Editing a minibinder against molybdopterin synthase

The target is the catalytic subunit of a bacterial molybdopterin synthase.

Target sequence: MRPYHQNETGDVYQIVQDAIQLDKLARQVSQPEDGAIVTFAGIVRNNTQGRRTLYLEYEGYETMALRKMSEIGATIKQKWAVNQVGIVHRLGRLEIGETSVGIVITSAHRRIAFEACHFAIDTLKKIVPIWKKEFFEDGEVWIEGDFTQLPTS

Starting binder, 74 residues: DPNTFRLDEDGDLAEEAIAKLPDGETLELDPKAPKLRDGETGANEATDEDGKEWAAKVKRVGDDLQVELVQKVQ

Predicted starting complex, target first:
Amino acid sequence: MRPYHQNETGDVYQIVQDAIQLDKLARQVSQPEDGAIVTFAGIVRNNTQGRRTLYLEYEGYETMALRKMSEIGATIKQKWAVNQVGIVHRLGRLEIGETSVGIVITSAHRRIAFEACHFAIDTLKKIVPIWKKEFFEDGEVWIEGDFTQLPTS
Amino acid sequence: DPNTFRLDEDGDLAEEAIAKLPDGETLELDPKAPKLRDGETGANEATDEDGKEWAAKVKRVGDDLQVELVQKVQ
């Protein structure tokens, strides 16, 4: 069974609640003409700036997040002659060592796959509305992301 | 409260909802709000003065919608 849904161009843009299977994503989107697969995994670390992290929680605006991830893929294909793009982000509670985001770029040759993958993760962190809460050992909650909090009364 | 807006009986924004950012920039919320129970959070589309797209994280508080954070997505 193929764990991810490929769209009409063979790409994957998906939000999941379950563990990301990055190796299966890479195999699912690969084509016979590909000579390179580049992957990125965002992994939950046990600390942030010296504070011990217990776990993360990801929330997101799923409909817009999917649209923005597909826009990233479209931009990549306009800028580089890559073949397939896979972007999967997990929401909900993640433990130390779990993968929050998986990116796959396939292409004939390696250079453009690395360039496109770097662009993909940088742009995803800027424009995809997925918001992180970090729970530290000392009990504080920290929301991290490229956003502006508004004052509450 | 400057970033809290009234919902109508269908759960959409009852009137024009203009959120104000700390730098003075304004965002117009899409009147089609997420359908939330009291205390739930969700997401609302918004547009800045230049027509650029934003996402707003919102919380339902009674018959009001409170904007908690915004993120430019365009």

The target's site combines helical residues (M64, R67, K68), an adjoining patch (E59, Y61, P129, W131) and the C-terminal tail, D146 to S153. The binder meets it mainly through strands 4 to 6. All structures, and all gains, losses and ties in binding, are computed rather than measured. Each mutant is made from and compared with the incumbent, the best design so far.

1. E53->K reverses a charge on binder strand 5, where the glutamate lies against target M64 and forms salt bridges with R67 and K68. In this binder, the edit reduces predicted binding. The lysine finds no lasting partner, and binder A55 and V73 lose target M64 and I127, respectively. Placing a positive charge beside two basic residues is the likely cost.

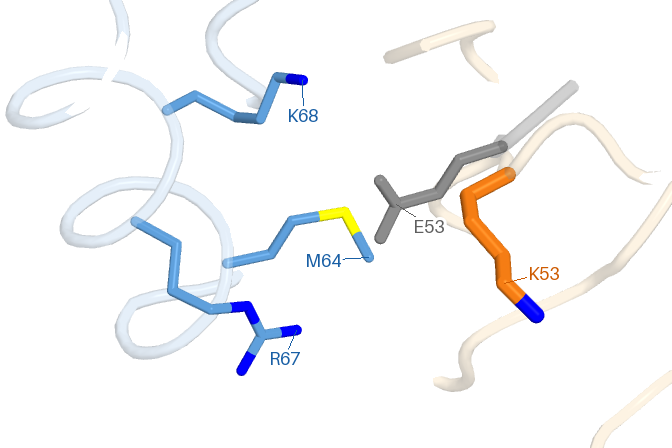
E53->K beside target M64, R67 and K68, with the old side chain gray, the new one orange and target residues blue. Dashes in these pictures mark polar contacts in a single prediction; the text goes by what most predictions agree on, which may be fewer bonds.

2. E45->L replaces a strand 4 glutamate that touches target Y61 and M64 and pairs with R67. The mutant is predicted to be a better binder than the incumbent, and takes its place. Leucine only grazes Y61 and M64, but binder L21, T41 and A43 gain contacts with target L150, E59 and W131, respectively. Binder E53 loses target M64 and K68, and binder A55 also loses M64. The benefit may come from a resettled interface more than from leucine's own packing.

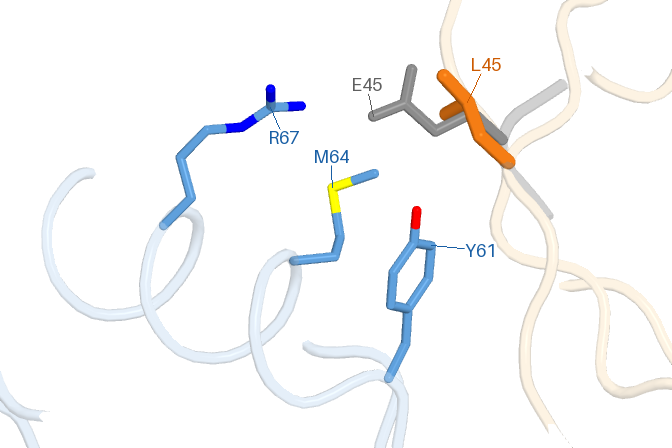
E45->L beside target Y61, M64 and R67.

3. P2->W/T41->R/L69->Y/Q71->I alters a loop and strands 4 and 6. P2 skims the target's tail, T41 hydrogen-bonds to target E59, and L69 touches target W131, F147 and Q149. Q71 hydrogen-bonds to target W131 and the backbone of K126 and V128. The mutant is predicted to bind far worse, and has no reliable pose. Isoleucine cannot make glutamine's side-chain hydrogen bonds, a plausible cause that is not isolated here.

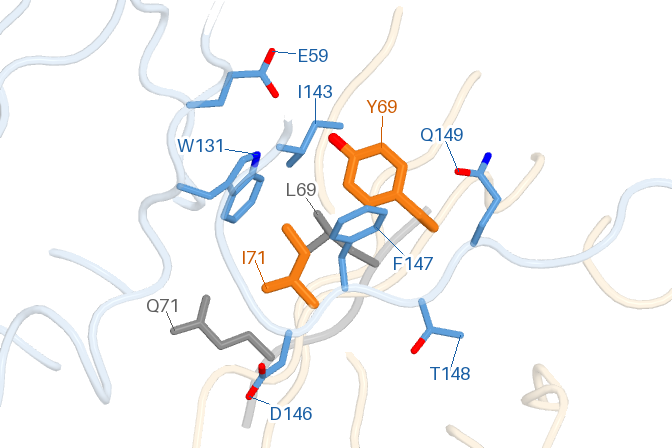
Q71->I/L69->Y near target W131, D146, F147 and Q149.

4. A55->L enlarges a strand 5 residue that rests against target P129 and W131. With this edit, the complex is expected to be far less stable. No dependable bound arrangement emerges, probably because leucine overfills a space suited to a methyl group.

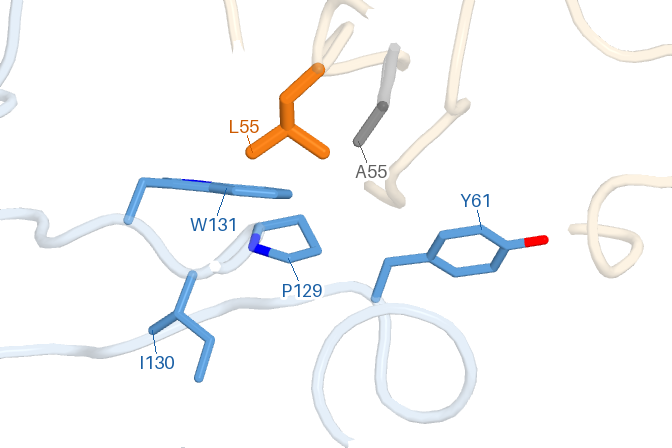
A55->L near target Y61, P129 and W131.

5. D1->N neutralizes the binder's first side chain, which touches target S153. Predicted binding moves neither up nor down appreciably, and the incumbent stays. Asparagine keeps the contact, while binder V70 loses its packing against target L150. The charge appears dispensable.

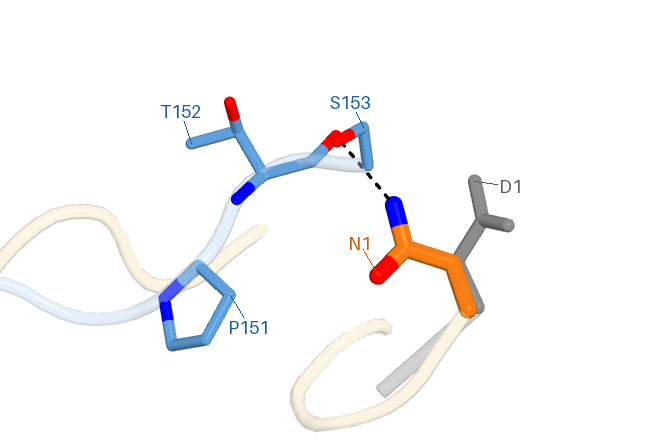
D1->N beside target P151, T152 and S153.

6. P22->M replaces a loop proline lying against target T148. The edit sharply reduces predicted binding, and the binder cannot be placed with confidence. Proline's ring may hold the loop in shape, or methionine may be too long for the space.

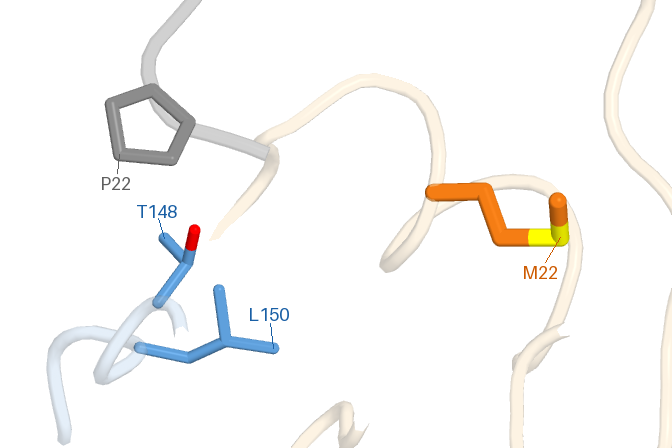
P22->M, laid onto the incumbent's pose, beside target T148 and L150.

7. L21->F/L45->K/E68->Q/Q71->R spans strands 2, 4 and 6. Binder L21 touches target L150, binder E68 pairs backbones with that same residue, and L45 brushes target Y61 and M64. Q71 makes its hydrogen bonds while resting on target D146 and F147. The mutant is modelled as a far worse binder than the incumbent, with no trustworthy pose. Arginine may not fit glutamine's niche, and lysine may repel target R67, but the effects cannot be separated.

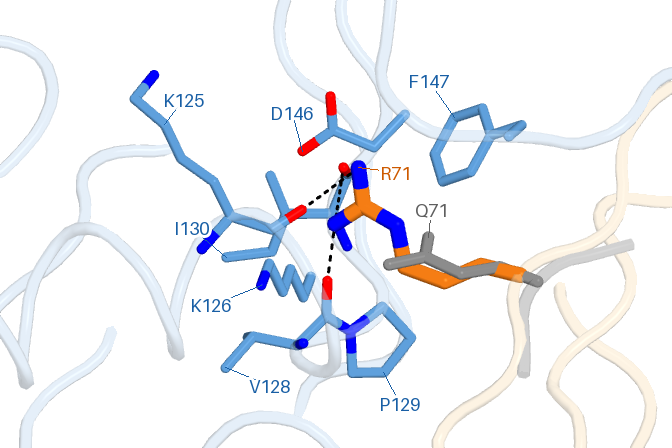
Q71->R near target K126, V128, D146 and F147.

8. D1->H puts a ring in place of the terminal aspartate touching target S153. The mutant is predicted to bind about as well, and is not kept. Histidine also touches S153, suggesting that this meeting of chain ends is undemanding.

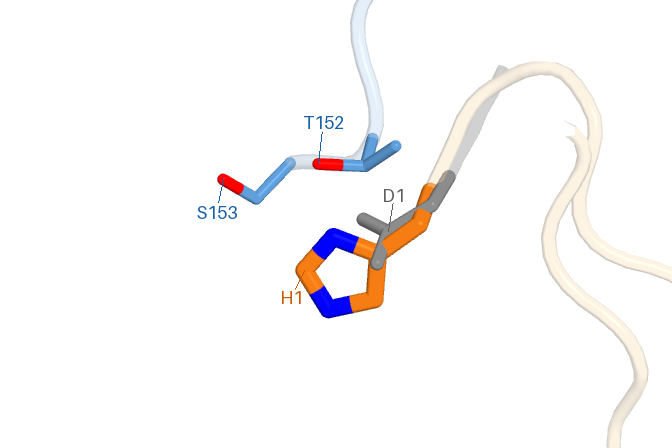
D1->H beside target T152 and S153.

9. T41->S removes a methyl group from the strand 4 residue that hydrogen-bonds to target E59. The complex is expected to be about as stable as before, so T41 stays. Serine has no persistent contact, and binder L21 and A43 lose target L150 and W131, respectively. These interactions seem to contribute little.

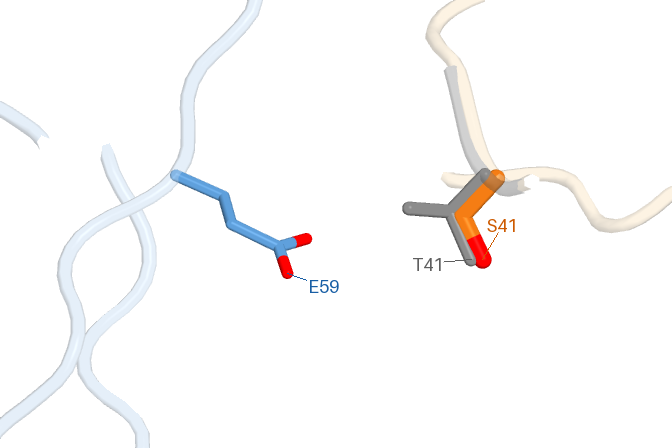
T41->S beside target E59.

10. V73->I enlarges a loop residue that sits against target M64, K68 and P129, its backbone hydrogen-bonded to K68. Relative to the incumbent, modelled binding moves downward. Isoleucine keeps those contacts and adds target I127, while binder L45 settles against M64. The contacts do not explain the loss.

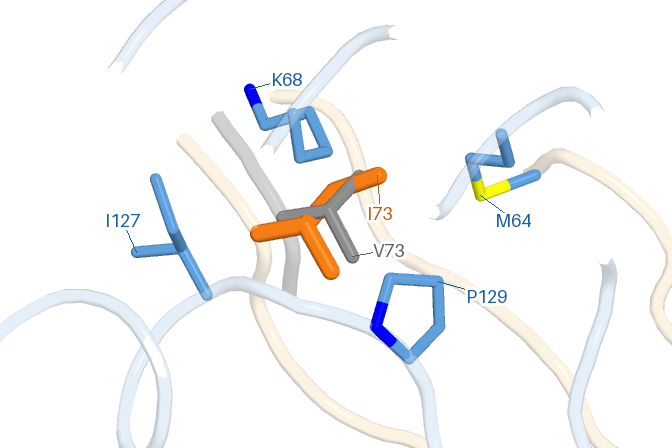
V73->I among target M64, K68, I127 and P129.

11. D1->S/N3->M/L69->Y/V70->Y changes residues along the target's tail. D1 touches target S153, N3 and V70 touch target L150, and L69 meets target W131, F147 and Q149. V70 also pairs backbones with target T148. Together the edits greatly reduce predicted binding, leaving the pose uncertain. Adjacent tyrosines may disturb the pairing of strand 6 with the tail. L69->Y also appears in mutant 3, but never alone.

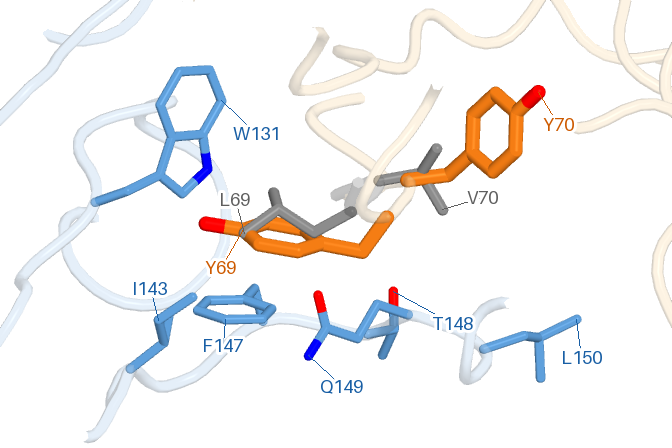
L69->Y/V70->Y near target W131, F147, T148 and L150.

12. N44->T changes a strand 4 residue in glancing contact with target Y61. The mutant is a better predicted binder and becomes the incumbent. Threonine touches Y61 just as lightly, and binder L21 and T41 lose target L150 and E59, respectively. Contacts do not account for the gain; beta-branched threonine may instead steady the strand.

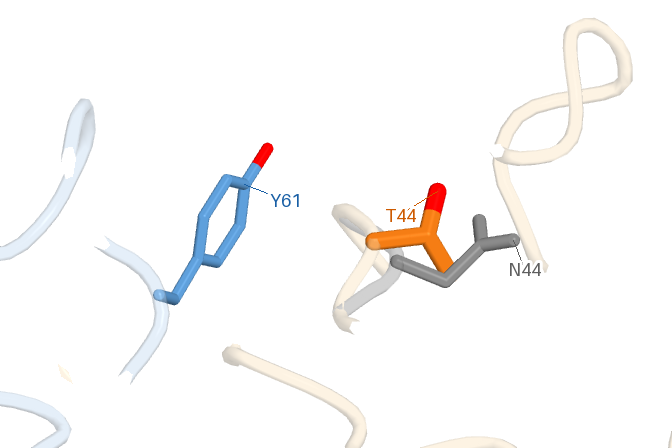
N44->T beside target Y61.

13. D1->S/E68->L/L69->F/V73->L alters strand 6 and both ends of the binder. D1 now hydrogen-bonds to target S153, and binder E68 pairs backbones with target L150. L69 touches target W131 and F147, and V73 meets target M64, K68 and P129. The mutant is predicted to bind better, and all four edits carry forward. S1 only brushes target T152, while the other three retain their partners. Phenylalanine may suit its aromatic neighbours, and leucine at 68 may favor the strand, but no edit can be credited individually.

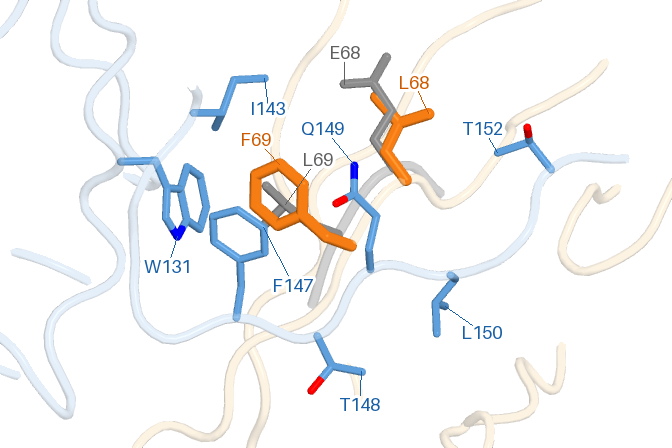
L69->F/E68->L near target W131, F147 and L150.

14. E9->A removes a loop charge that has no regular contact with the target. The complex is expected to be about equally stable, and the incumbent stands. Alanine makes no lasting contact either, which probably explains the tie, although binder F69 picks up target I143.

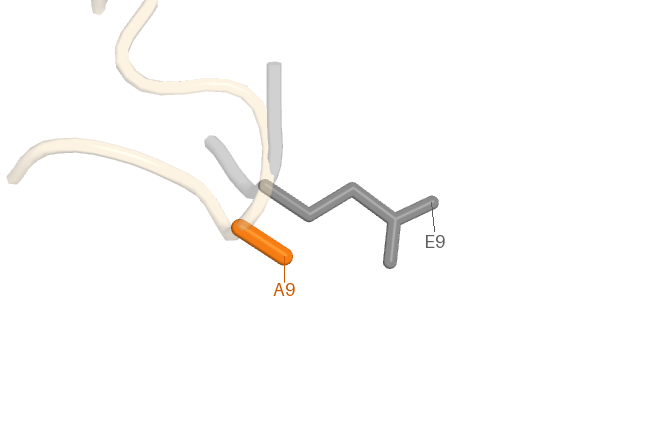
E9->A, with no target residue close enough to draw.

15. A19->D/K20->T/E53->N/L73->F changes two strand 2 residues that skim target L150, the salt-bridge partner of target R67, and the leucine against target M64, K68 and P129. Computed binding moves steeply downward, and no convincing pose remains. Losing the salt bridge or crowding position 73 could each contribute, as could aspartate's poor fit to a strand.

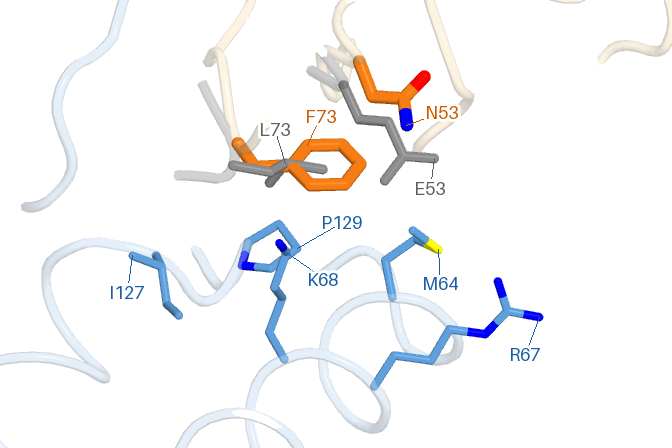
L73->F/E53->N near target M64, R67, K68 and P129.

16. P2->R/T44->A/F69->L/L73->I replaces the proline against target T152 and S153, the threonine near target Y61, the ring against target W131 and F147, and the leucine beside target M64. In this binder, the edits strongly reduce predicted binding. R2 shifts to target P151, A44 still grazes Y61, and L69 and I73 add target Q149 and I127, respectively. Contacts alone do not explain the drop, though it agrees with the earlier single edits favoring T44 and disfavoring I73.

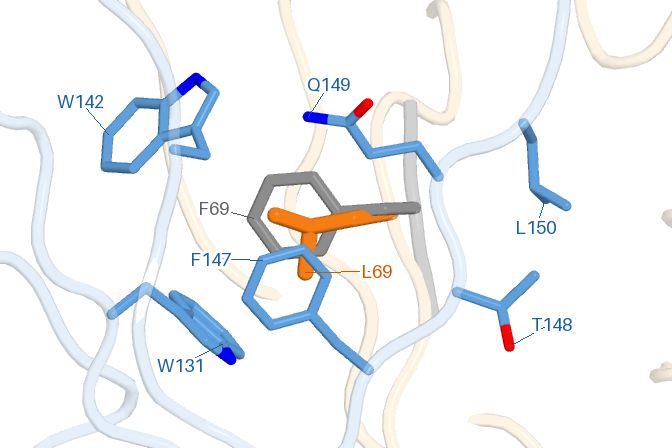
F69->L near target W131, F147 and Q149.

The best design is mutant 13, which carries D1->S/N44->T/E45->L/E68->L/L69->F/V73->L. It is predicted to bind far better than the starting design, and its interface is modelled with confidence.

Final sequence: SPNTFRLDEDGDLAEEAIAKLPDGETLELDPKAPKLRDGETGATLATDEDGKEWAAKVKRVGDDLQVLFVQKLQ

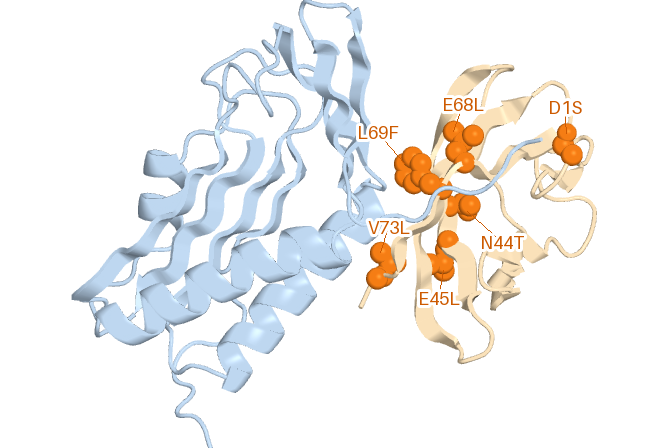
The final complex, with the target pale blue, the binder pale orange and side chains that differ from the start as orange spheres.

The predictions favor a binder whose strand 6 pairs with the target's tail, through backbone hydrogen bonds from positions 68 and 70 to target L150 and T148. In the best design, binder Q71 hydrogen-bonds to target K126, V128 and W131, hydrophobic F69 meets target W131 and F147, and L73 covers target M64, K68 and P129. Evidence for these three side chains comes only from combined edits. Binder K57, never varied, pairs with target E59.

Single edits support an acid at binder position 53 facing target R67, a small residue at 55, proline at 22, threonine at 44 and leucine over glutamate at 45. Positions 1, 9 and 41 tolerate the changes tried. The predictions disfavor a positive charge at 53, bulk at 55, methionine at 22 and isoleucine at 73, and, less certainly, replacing Q71 or putting tyrosine at 69.